Tuning a minibinder against ribosomal protein uL29

The target is the bacterial large ribosomal subunit protein uL29.

Target sequence: MATKFEEFRAQPEAQLKARHKELTQQNFQARFTSEAMTPAKGAQIKARRRDLARIQTVLVGRAALLRLEAEQKKLDEQLKKLGKADPRNAGQRKTLKATRERHAEVSRAIKALSSVKAK

Starting minibinder: SNEASKEYLKKQIKILKKQLEKLYKDLKRFGVKSPEVLDEFMELSNEVEALFAEIKKSGIDVQEPANKLERVNVKIIVFGIDVFDEYDRENQ

Computed backbone of the complex, before any changes:
């Protein structure tokens, strides 16, 4: 049994965007109808807002993953160019250390966000 | 240029502030009342404000503020994931 958040995380971006639009439209219509607000209608609006929050979190996370993965590739290329630093060159050692530390930071961030990828 | 980069970062931080405002509304919609969770949210908000102040200062290098911006953005996303996961597990 998958939670609602797990269900959204399994969906491709196009499907999530379509669902986001649908929920937004339903809440817009619910607020501007002439029908009186009831507890059930209010609960539906709130439930749809929670779904919108879940979807937005997945979409924003996937966008961040794309940027981080692109940066990781650049750092991989930089590490290849740096090769093994000359131990006699303090500037090369500092640059290599900083590049490795940044790569590790980016890699941890990718791992932390990996749950938002579609399976 | 460095000034163009600072203006870009300022715009990105303003976008992030709007995302935090939306996240706060979402916390209320999910009924989050835990002082620990709300304190974590406020710490993230304070980090964004401190970063905005840092970028406004005269400076030579915007790379460290840009790295901090990315790190805070990831923290905010992970925070939202954790909150929504916890809510769904408790209400499954």
């Amino acid at each position: 049994m998958a939670t609602k958040f797990e269900e959204f995380r399994a969906q491709p971006e196009a499907q999530l965007k379509a669902r986001h639009k649908e929920l937004t439209q339903q809440n817009f219509q619910a607020r501007f109808t002439s029908e009186a607000m009831t507890p059930a209608k209010g609960a539906q609006i709130k439930a749809r807002r929670r779904d919108l929050a879940r979807i937005q979190t997945v979409l924003v996370g996937r966008a961040a993953l794309l940027r981080l993965e692109a940066e990781q590739k650049k750092l991989d290329e930089q590490l290849k160019k740096l090769g093994k630093a000359d131990p006699r060159n303090a500037g090369q050692r500092k640059t290599l250390k900083a590049t490795r530390e940044r790569h590790a930071e980016v890699s941890r961030a990718i791992k932390a966000l990996s749950s938002v990828k579609a399976k | 240029s460095n000034e163009a980069s600072k203006e870009y970062l300022k715009k990105q931080i303003k976008i992030l502030k709007k995302q935090l405002e939306k996240l706060y509304k979402d916390l209320k919609r999910f009924g989050v009342k835990s002082p620990e969770v709300l304190d974590e949210f406020m710490e993230l908000s304070n980090e964004v404000e401190a970063l905005f102040a840092e970028i406004k200062k005269s400076g030579i290098d915007v790379q460290e503020p840009a790295n901090k911006l990315e790190r805070v953005n990831v923290k905010i996303i992970v925070f939202g994931i954790d909150v929504f996961d916890e809510y769904d597990r408790e209400n499954q």

Every structure and binding outcome here is a computed prediction rather than a measurement.

Step 1. For the binder's Asn67Gln variant, we'd expect binding on par with the parent sequence, meaning the best design so far. Asn67, on the binder's third helix, rests against target Arg102, and the slightly longer glutamine does the same. The starting design remains the parent.

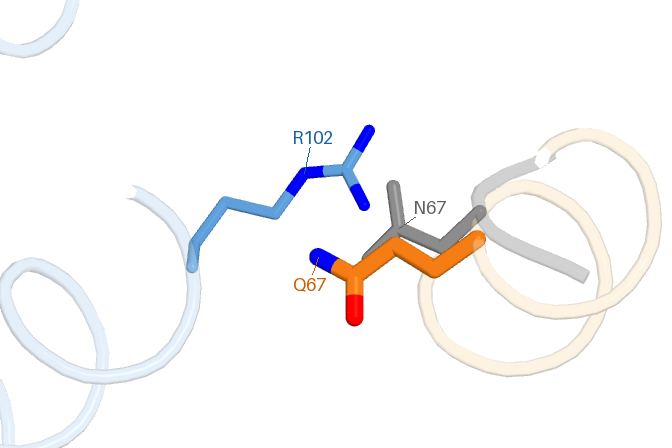
Asn67Gln beside target Arg102, with the old side chain in gray, the new one in orange and the target in blue. In every panel, a dashed line is a polar contact in that particular model; a bond that most other predictions lack is treated as absent in the text.

Step 2. In the Glu70Tyr variant, predicted binding is far weaker than in the parent sequence. Glu70, on helix 3, forms a salt bridge with target Arg102 and lies near target Leu68 and Glu71. Tyrosine touches all of these plus target Val106, and hydrogen bonds to Glu71, but binder Arg29, Asn67 and Val78 each lose a contact. The bulky ring may fit locally at the expense of the wider interface.

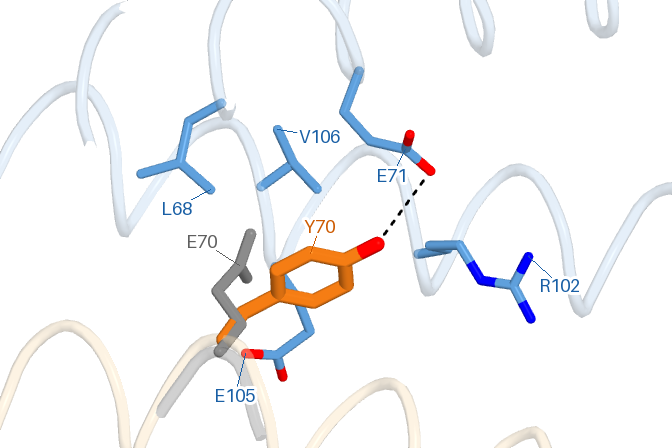
Glu70Tyr with target Leu68, Glu71, Arg102, Glu105 and Val106, the old binder overlaid on the new pose.

Step 3. Val74Met on the binder leaves predicted binding about level with the parent's. This helix 3 valine sits against target Ala109 and Leu113, whereas methionine reaches target Ala64 and Leu68. Other contacts along the helix come and go, suggesting an even trade.

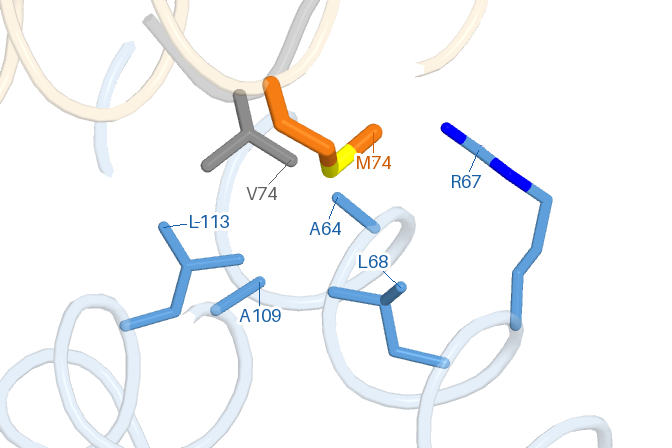
Val74Met among target Ala64, Arg67, Leu68, Ala109 and Leu113.

Step 4. It would seem that Phe30Tyr lowers predicted affinity. From a binder loop, Phe30 lies against target Arg50 and Arg54, whose long side chains offer a good surface for an aromatic ring. Tyrosine stays on Arg50 and hydrogen bonds to its backbone, but leaves Arg54, while binder Arg29 loses its backbone hydrogen bond to Arg50. The new bond apparently does not cover those losses.

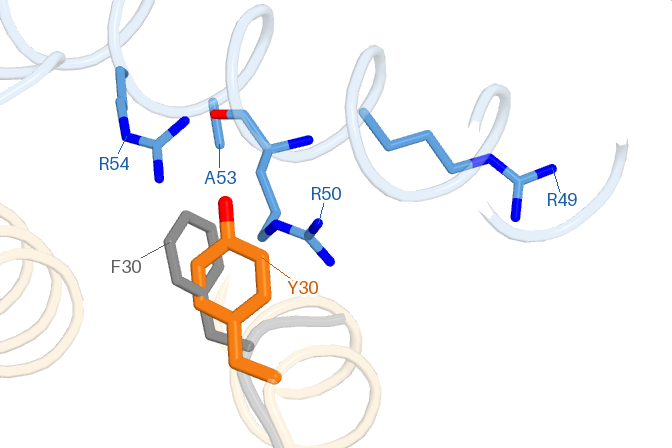
Phe30Tyr with target Arg49, Arg50, Ala53 and Arg54.

Step 5. For the Phe30Gln variant, we'd expect weaker binding than the parent's. Like tyrosine, glutamine keeps target Arg50, gives up target Arg54 and costs binder Arg29 its hydrogen bond. Binder Phe84 picks up Arg54 but lets go of target Thr57. In this pose, the loop seems to prefer a plain phenyl ring.

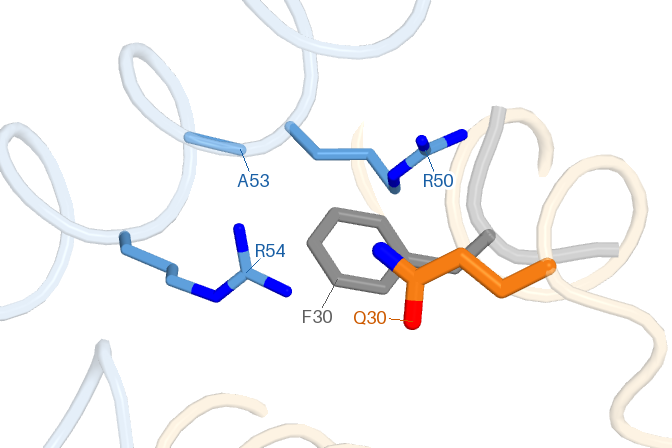
Phe30Gln with target Arg50, Ala53 and Arg54.

Step 6. In the Lys28Gln/Glu70Lys variant, modelled binding is stronger, and this becomes the parent sequence. Position 28, on helix 1, has no lasting target contact before or after. Lys70 gives up the salt bridge to target Arg102, yet still leans on it despite their like charges, and the repulsion with target Glu71 is gone. Binder Val78, Ile81 and Asp88 gain packing on target Leu113, Thr57 and Phe5 respectively, though other contacts lapse. Helix 3 may be better seated, but neither mutation can be credited alone.

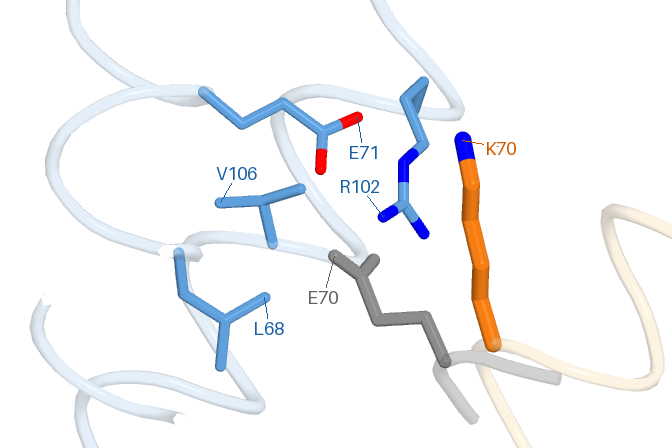
Glu70Lys with target Leu68, Glu71, Arg102 and Val106.

Step 7. Phe30Ile/Asp88Lys on the binder sends predicted binding far below the parent's. In the parent, Phe30 covers target Arg50 and Arg54. Asp88, late in helix 3, touches target Thr3 and Phe5, hydrogen bonds to the Phe5 backbone and pairs with Arg54. The variant cannot be placed reliably, so its contacts are unknown. A positive charge facing Arg54 is a plausible culprit, although the loop mutation could contribute.

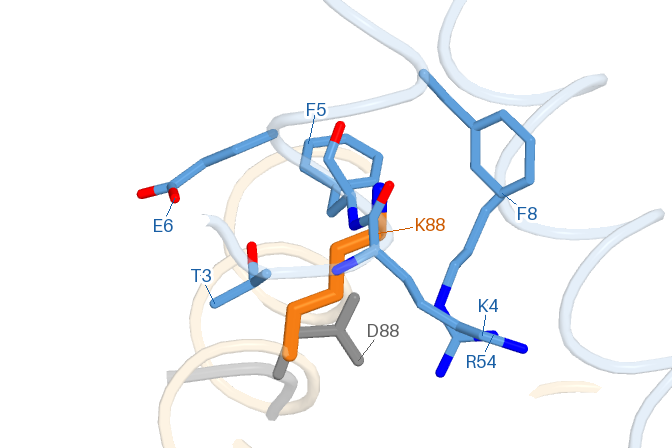
Asp88Lys overlaid on the earlier pose, with target Thr3, Lys4, Phe5, Glu6, Phe8 and Arg54.

Step 8. Asp88Tyr appears to leave predicted affinity far lower. No trustworthy pose emerges, and this time a single mutation is responsible. Aspartate's small carboxylate can engage both the target's Phe5 backbone and its Arg54, a double role that a large neutral ring probably cannot fill.

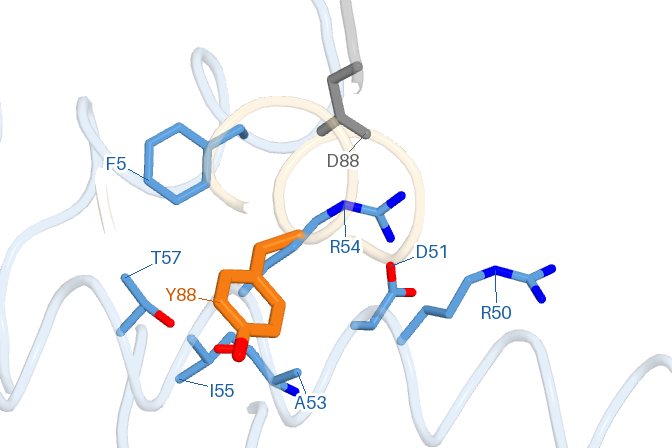
Asp88Tyr overlaid on the earlier pose, with target residues including Phe5, Arg50, Arg54 and Thr57.

Step 9. For the Lys70Tyr variant, we'd expect much weaker binding than the parent's. Tyrosine keeps the contact with target Arg102, removes the like-charge pairing and adds target Leu68, while binder Asn67 gains a hydrogen bond to Arg102. Farther along the helix, however, binder Asp85 loses its salt bridge to target Arg9. As in step 2, a ring here seems to unsettle distant contacts.

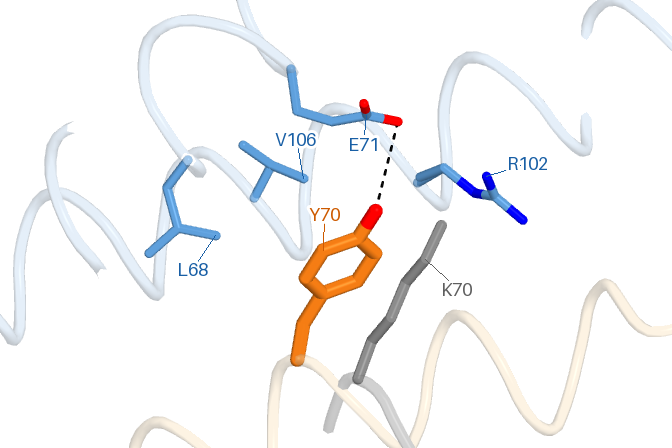
Lys70Tyr with target Leu68, Glu71, Arg102 and Val106.

Step 10. In the Phe84Arg/Asp88Tyr variant, the computed hold on the target is far weaker, with no dependable pose. The parent's Phe84, on helix 3, nestles against target Phe5 and Thr57, a largely nonpolar setting unlikely to welcome arginine. Since Asp88Tyr is already very damaging alone, the cost of Phe84Arg remains unknown.

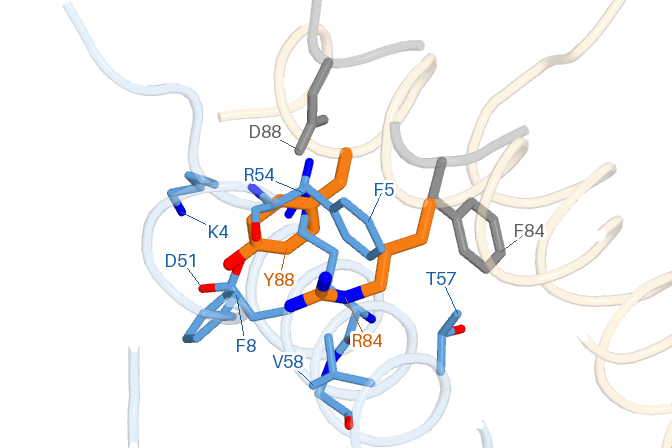
Phe84Arg/Asp88Tyr overlaid on the earlier pose, with target residues including Phe5, Phe8, Arg54 and Thr57.

Step 11. Gly80Ala on the binder leaves predicted binding essentially flat. Either residue at this helix 3 position only grazes target Thr57. Binder Arg29 and Tyr87 gain contacts with target Arg50, while binder Val78 and Ile81 lose some packing. The methyl group seems tolerated, but it is not carried forward.

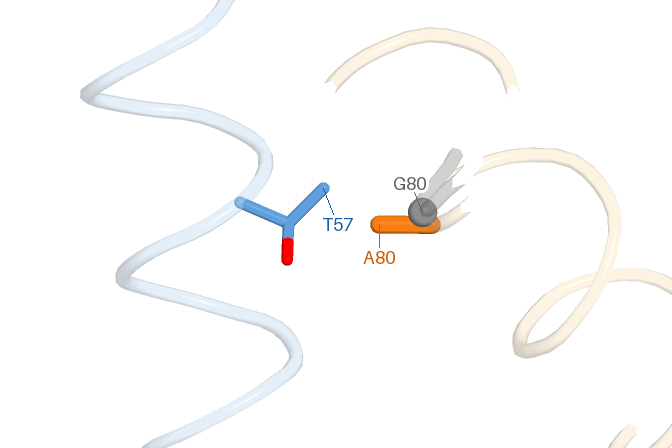
Gly80Ala beside target Thr57.

Step 12. It would seem that Phe30Trp leaves modelled affinity lower. The larger ring touches target Arg50 but not Arg54, and binder Asp26 and Ile81 come away from target Ala53 and Thr57. Tyrosine, glutamine and tryptophan all forfeit the Arg54 contact, which may be why phenylalanine beats them.

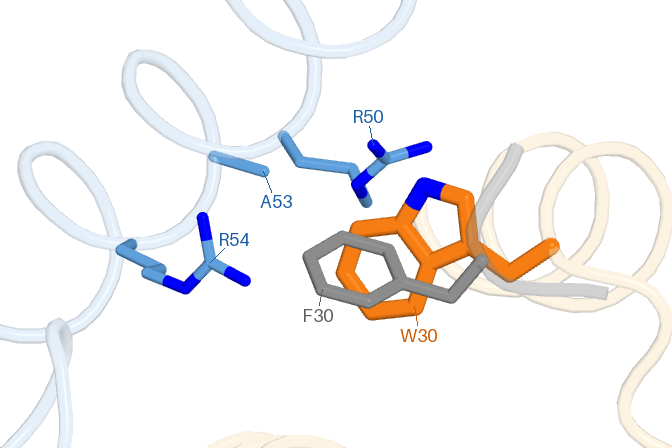
Phe30Trp with target Arg50, Ala53 and Arg54.

Step 13. For the Phe84Val/Asp88Val variant, we'd expect binding to fall far short of the parent's. Its position on the target is too uncertain to read contacts from. Valine lacks Phe84's reach toward target Phe5 and Thr57, cannot reproduce Asp88's polar bonds and is a mediocre helix former. Any of these could contribute.

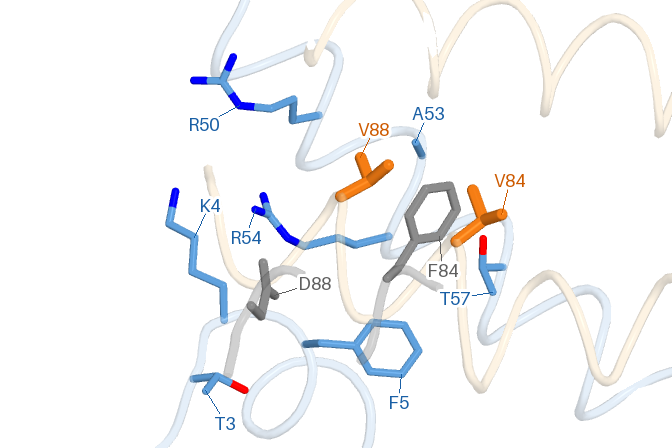
Phe84Val/Asp88Val overlaid on the earlier pose, with target residues including Thr3, Phe5, Arg54 and Thr57.

Step 14. In the Val74Leu variant, predicted binding is about as strong as in the parent sequence, which stays unchanged. Leucine meets target Ala109 just as valine does, and binder Arg29 regains its backbone hydrogen bond to target Arg50. Together with step 3, this suggests that position 74 accepts nonpolar side chains of several shapes.

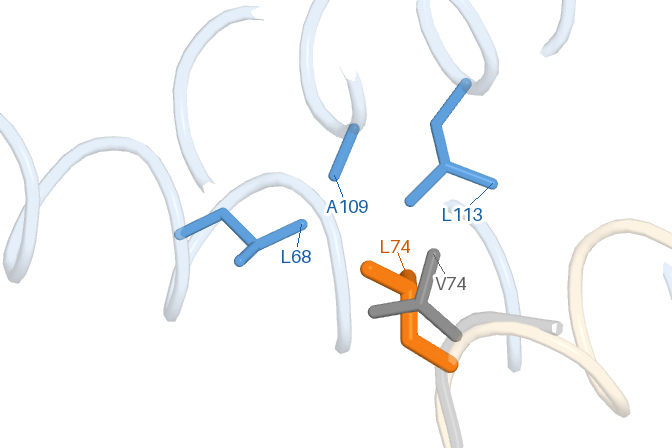
Val74Leu with target Leu68, Ala109 and Leu113.

Step 15. Lys33Pro on the binder raises predicted binding, giving a new parent sequence. Neither residue at this loop position makes steady contact with the target, but the pose shifts. On helix 2, binder Leu38 now meets target Arg50, Asp39 forms a salt bridge with target Arg49, and Phe41 reaches target Gln56. On helix 1, Asp26 leaves target Ala53 and Arg29 moves away from the like-charged Arg49. Proline restricts the backbone, so it may hold the loop in a shape that presents helix 2.

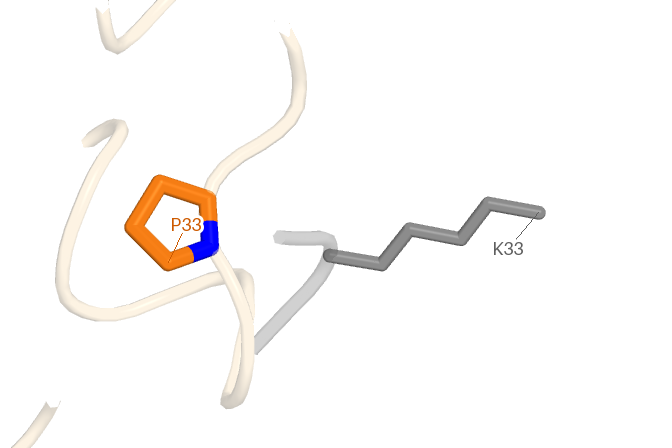
Lys33Pro, the old binder overlaid on the new pose, with no target residue near enough to draw.

Step 16. Met42Trp/Asp85Tyr appears to leave predicted affinity much lower. Met42, on helix 2, fits among target His20, Leu52, Ala53 and Gln56; tryptophan adds a hydrogen bond to Gln56 but loses Leu52 and Ala53. On helix 3, Tyr85 touches more of the target than Asp85 does, yet swaps the salt bridge to target Arg9 for a hydrogen bond. Binder Ser45 and Glu49 also lose contacts. Either large ring could be to blame.

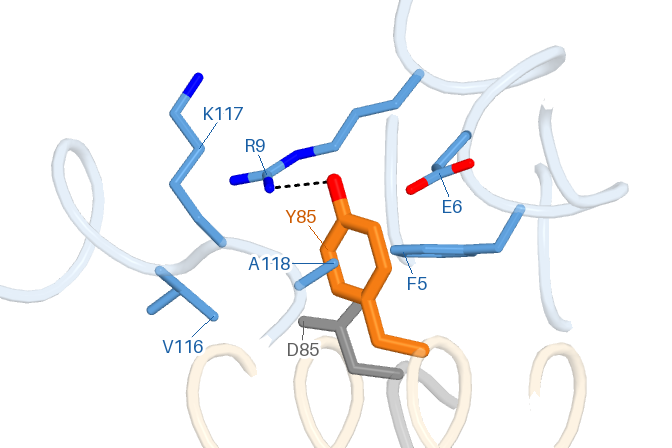
Asp85Tyr with target Phe5, Glu6, Arg9, Val116, Lys117 and Ala118.

Step 17. For the Glu49Gln variant, we'd expect weaker binding than the parent's. Both side chains reach from helix 2 to target Val60, but the salt bridge with target Arg67 becomes a hydrogen bond. Binder Lys70 also loses the salt bridge it makes to target Glu71 in the parent. Because glutamine is nearly the same shape as glutamate, the charge probably matters here.

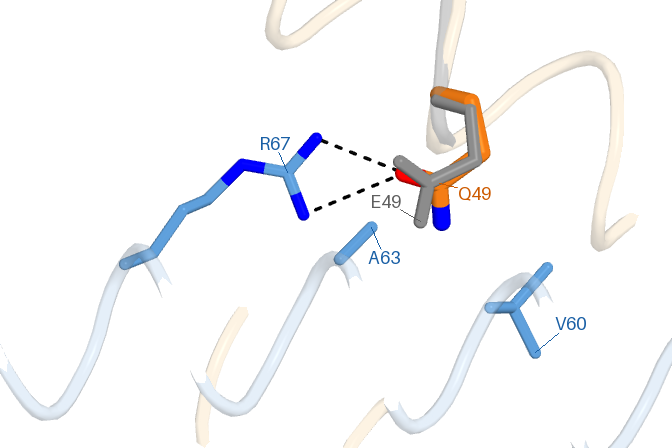
Glu49Gln with target Val60, Ala63 and Arg67.

Step 18. In the Asp88Ser/Arg89Pro variant, computed binding is far weaker, and no convincing pose is found. The parent pairs Asp88 with target Arg54 and Arg89 with target Glu6. Neither replacement can form a salt bridge, and proline may also distort the end of helix 3, so the causes cannot be separated.

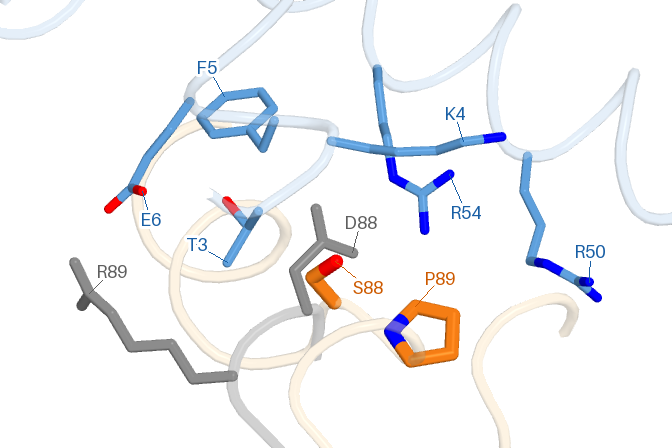
Asp88Ser/Arg89Pro with target Thr3, Lys4, Phe5, Glu6, Arg50 and Arg54.

Step 19. Gly80Tyr/Tyr87Met on the binder takes predicted binding sharply down. On helix 3, Tyr80 presses against target Thr57, which glycine only brushes, and Met87 keeps tyrosine's contact with target Arg50. However, the helix 2 contacts gained by Leu38, Asp39 and Phe41 in step 15 vanish, and binder Arg29 returns beside target Arg49. Bulk at position 80 may tip the binder, although neither mutation is tested alone.

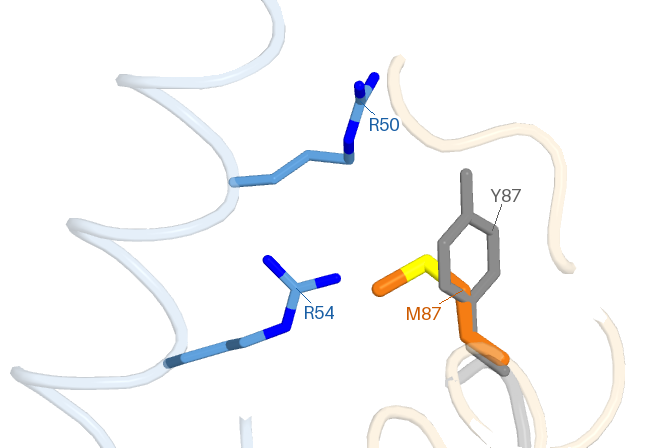
Tyr87Met with target Arg50 and Arg54.

The best design is the one from step 15. It carries Lys28Gln/Lys33Pro/Glu70Lys, has a confidently modelled interface and is predicted to bind far better than the start.

Final minibinder: SNEASKEYLKKQIKILKKQLEKLYKDLQRFGVPSPEVLDEFMELSNEVEALFAEIKKSGIDVQEPANKLKRVNVKIIVFGIDVFDEYDRENQ

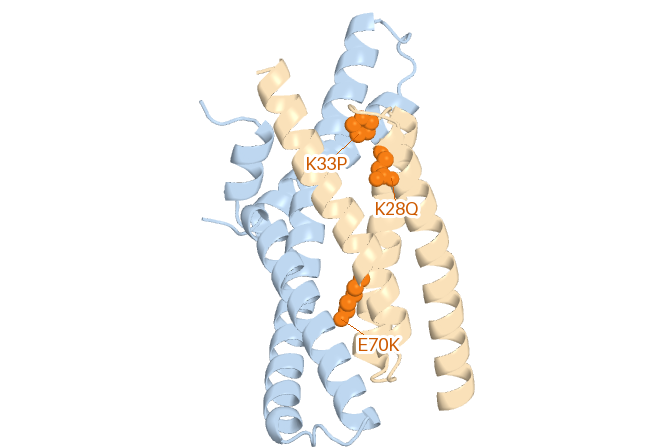
The final complex, with the target in pale blue, the binder in pale orange and the side chains that differ from the start as orange spheres.

So what does uL29 want from a binder? The predictions favor nonpolar side chains on helices 2 and 3, bordered by matching charges. Binder Val74, Ile77, Val78, Ile81 and Phe84 cover a surface that includes target Phe5, Val60, Leu113 and Val116, with some freedom of shape at position 74. Binder Phe41 and Met42 settle around target Ala53 and Gln56, while binder Ser45 and Asn46 hydrogen bond to that glutamine.

Among the charges, the best supported are aspartate at binder position 88, facing target Arg54 and the Phe5 backbone, and glutamate at 49, facing target Arg67. Binder Asp39, Lys70, Arg71, Asp85 and Arg89 add salt bridges to target Arg49, Glu71, Glu105, Arg9 and Glu6 respectively. Proline is favored at binder position 33, apparently through its effect on the pose.

The predictions argue against removing the binder's acids at 49 and 88, placing tyrosine at 70 and, at least in the earlier pose, replacing Phe30. Large rings at 42, 80 and 85 are also suspect, though they appear only in double mutants. A side chain that touches more of the target tends to be a poor bargain when it costs contacts elsewhere.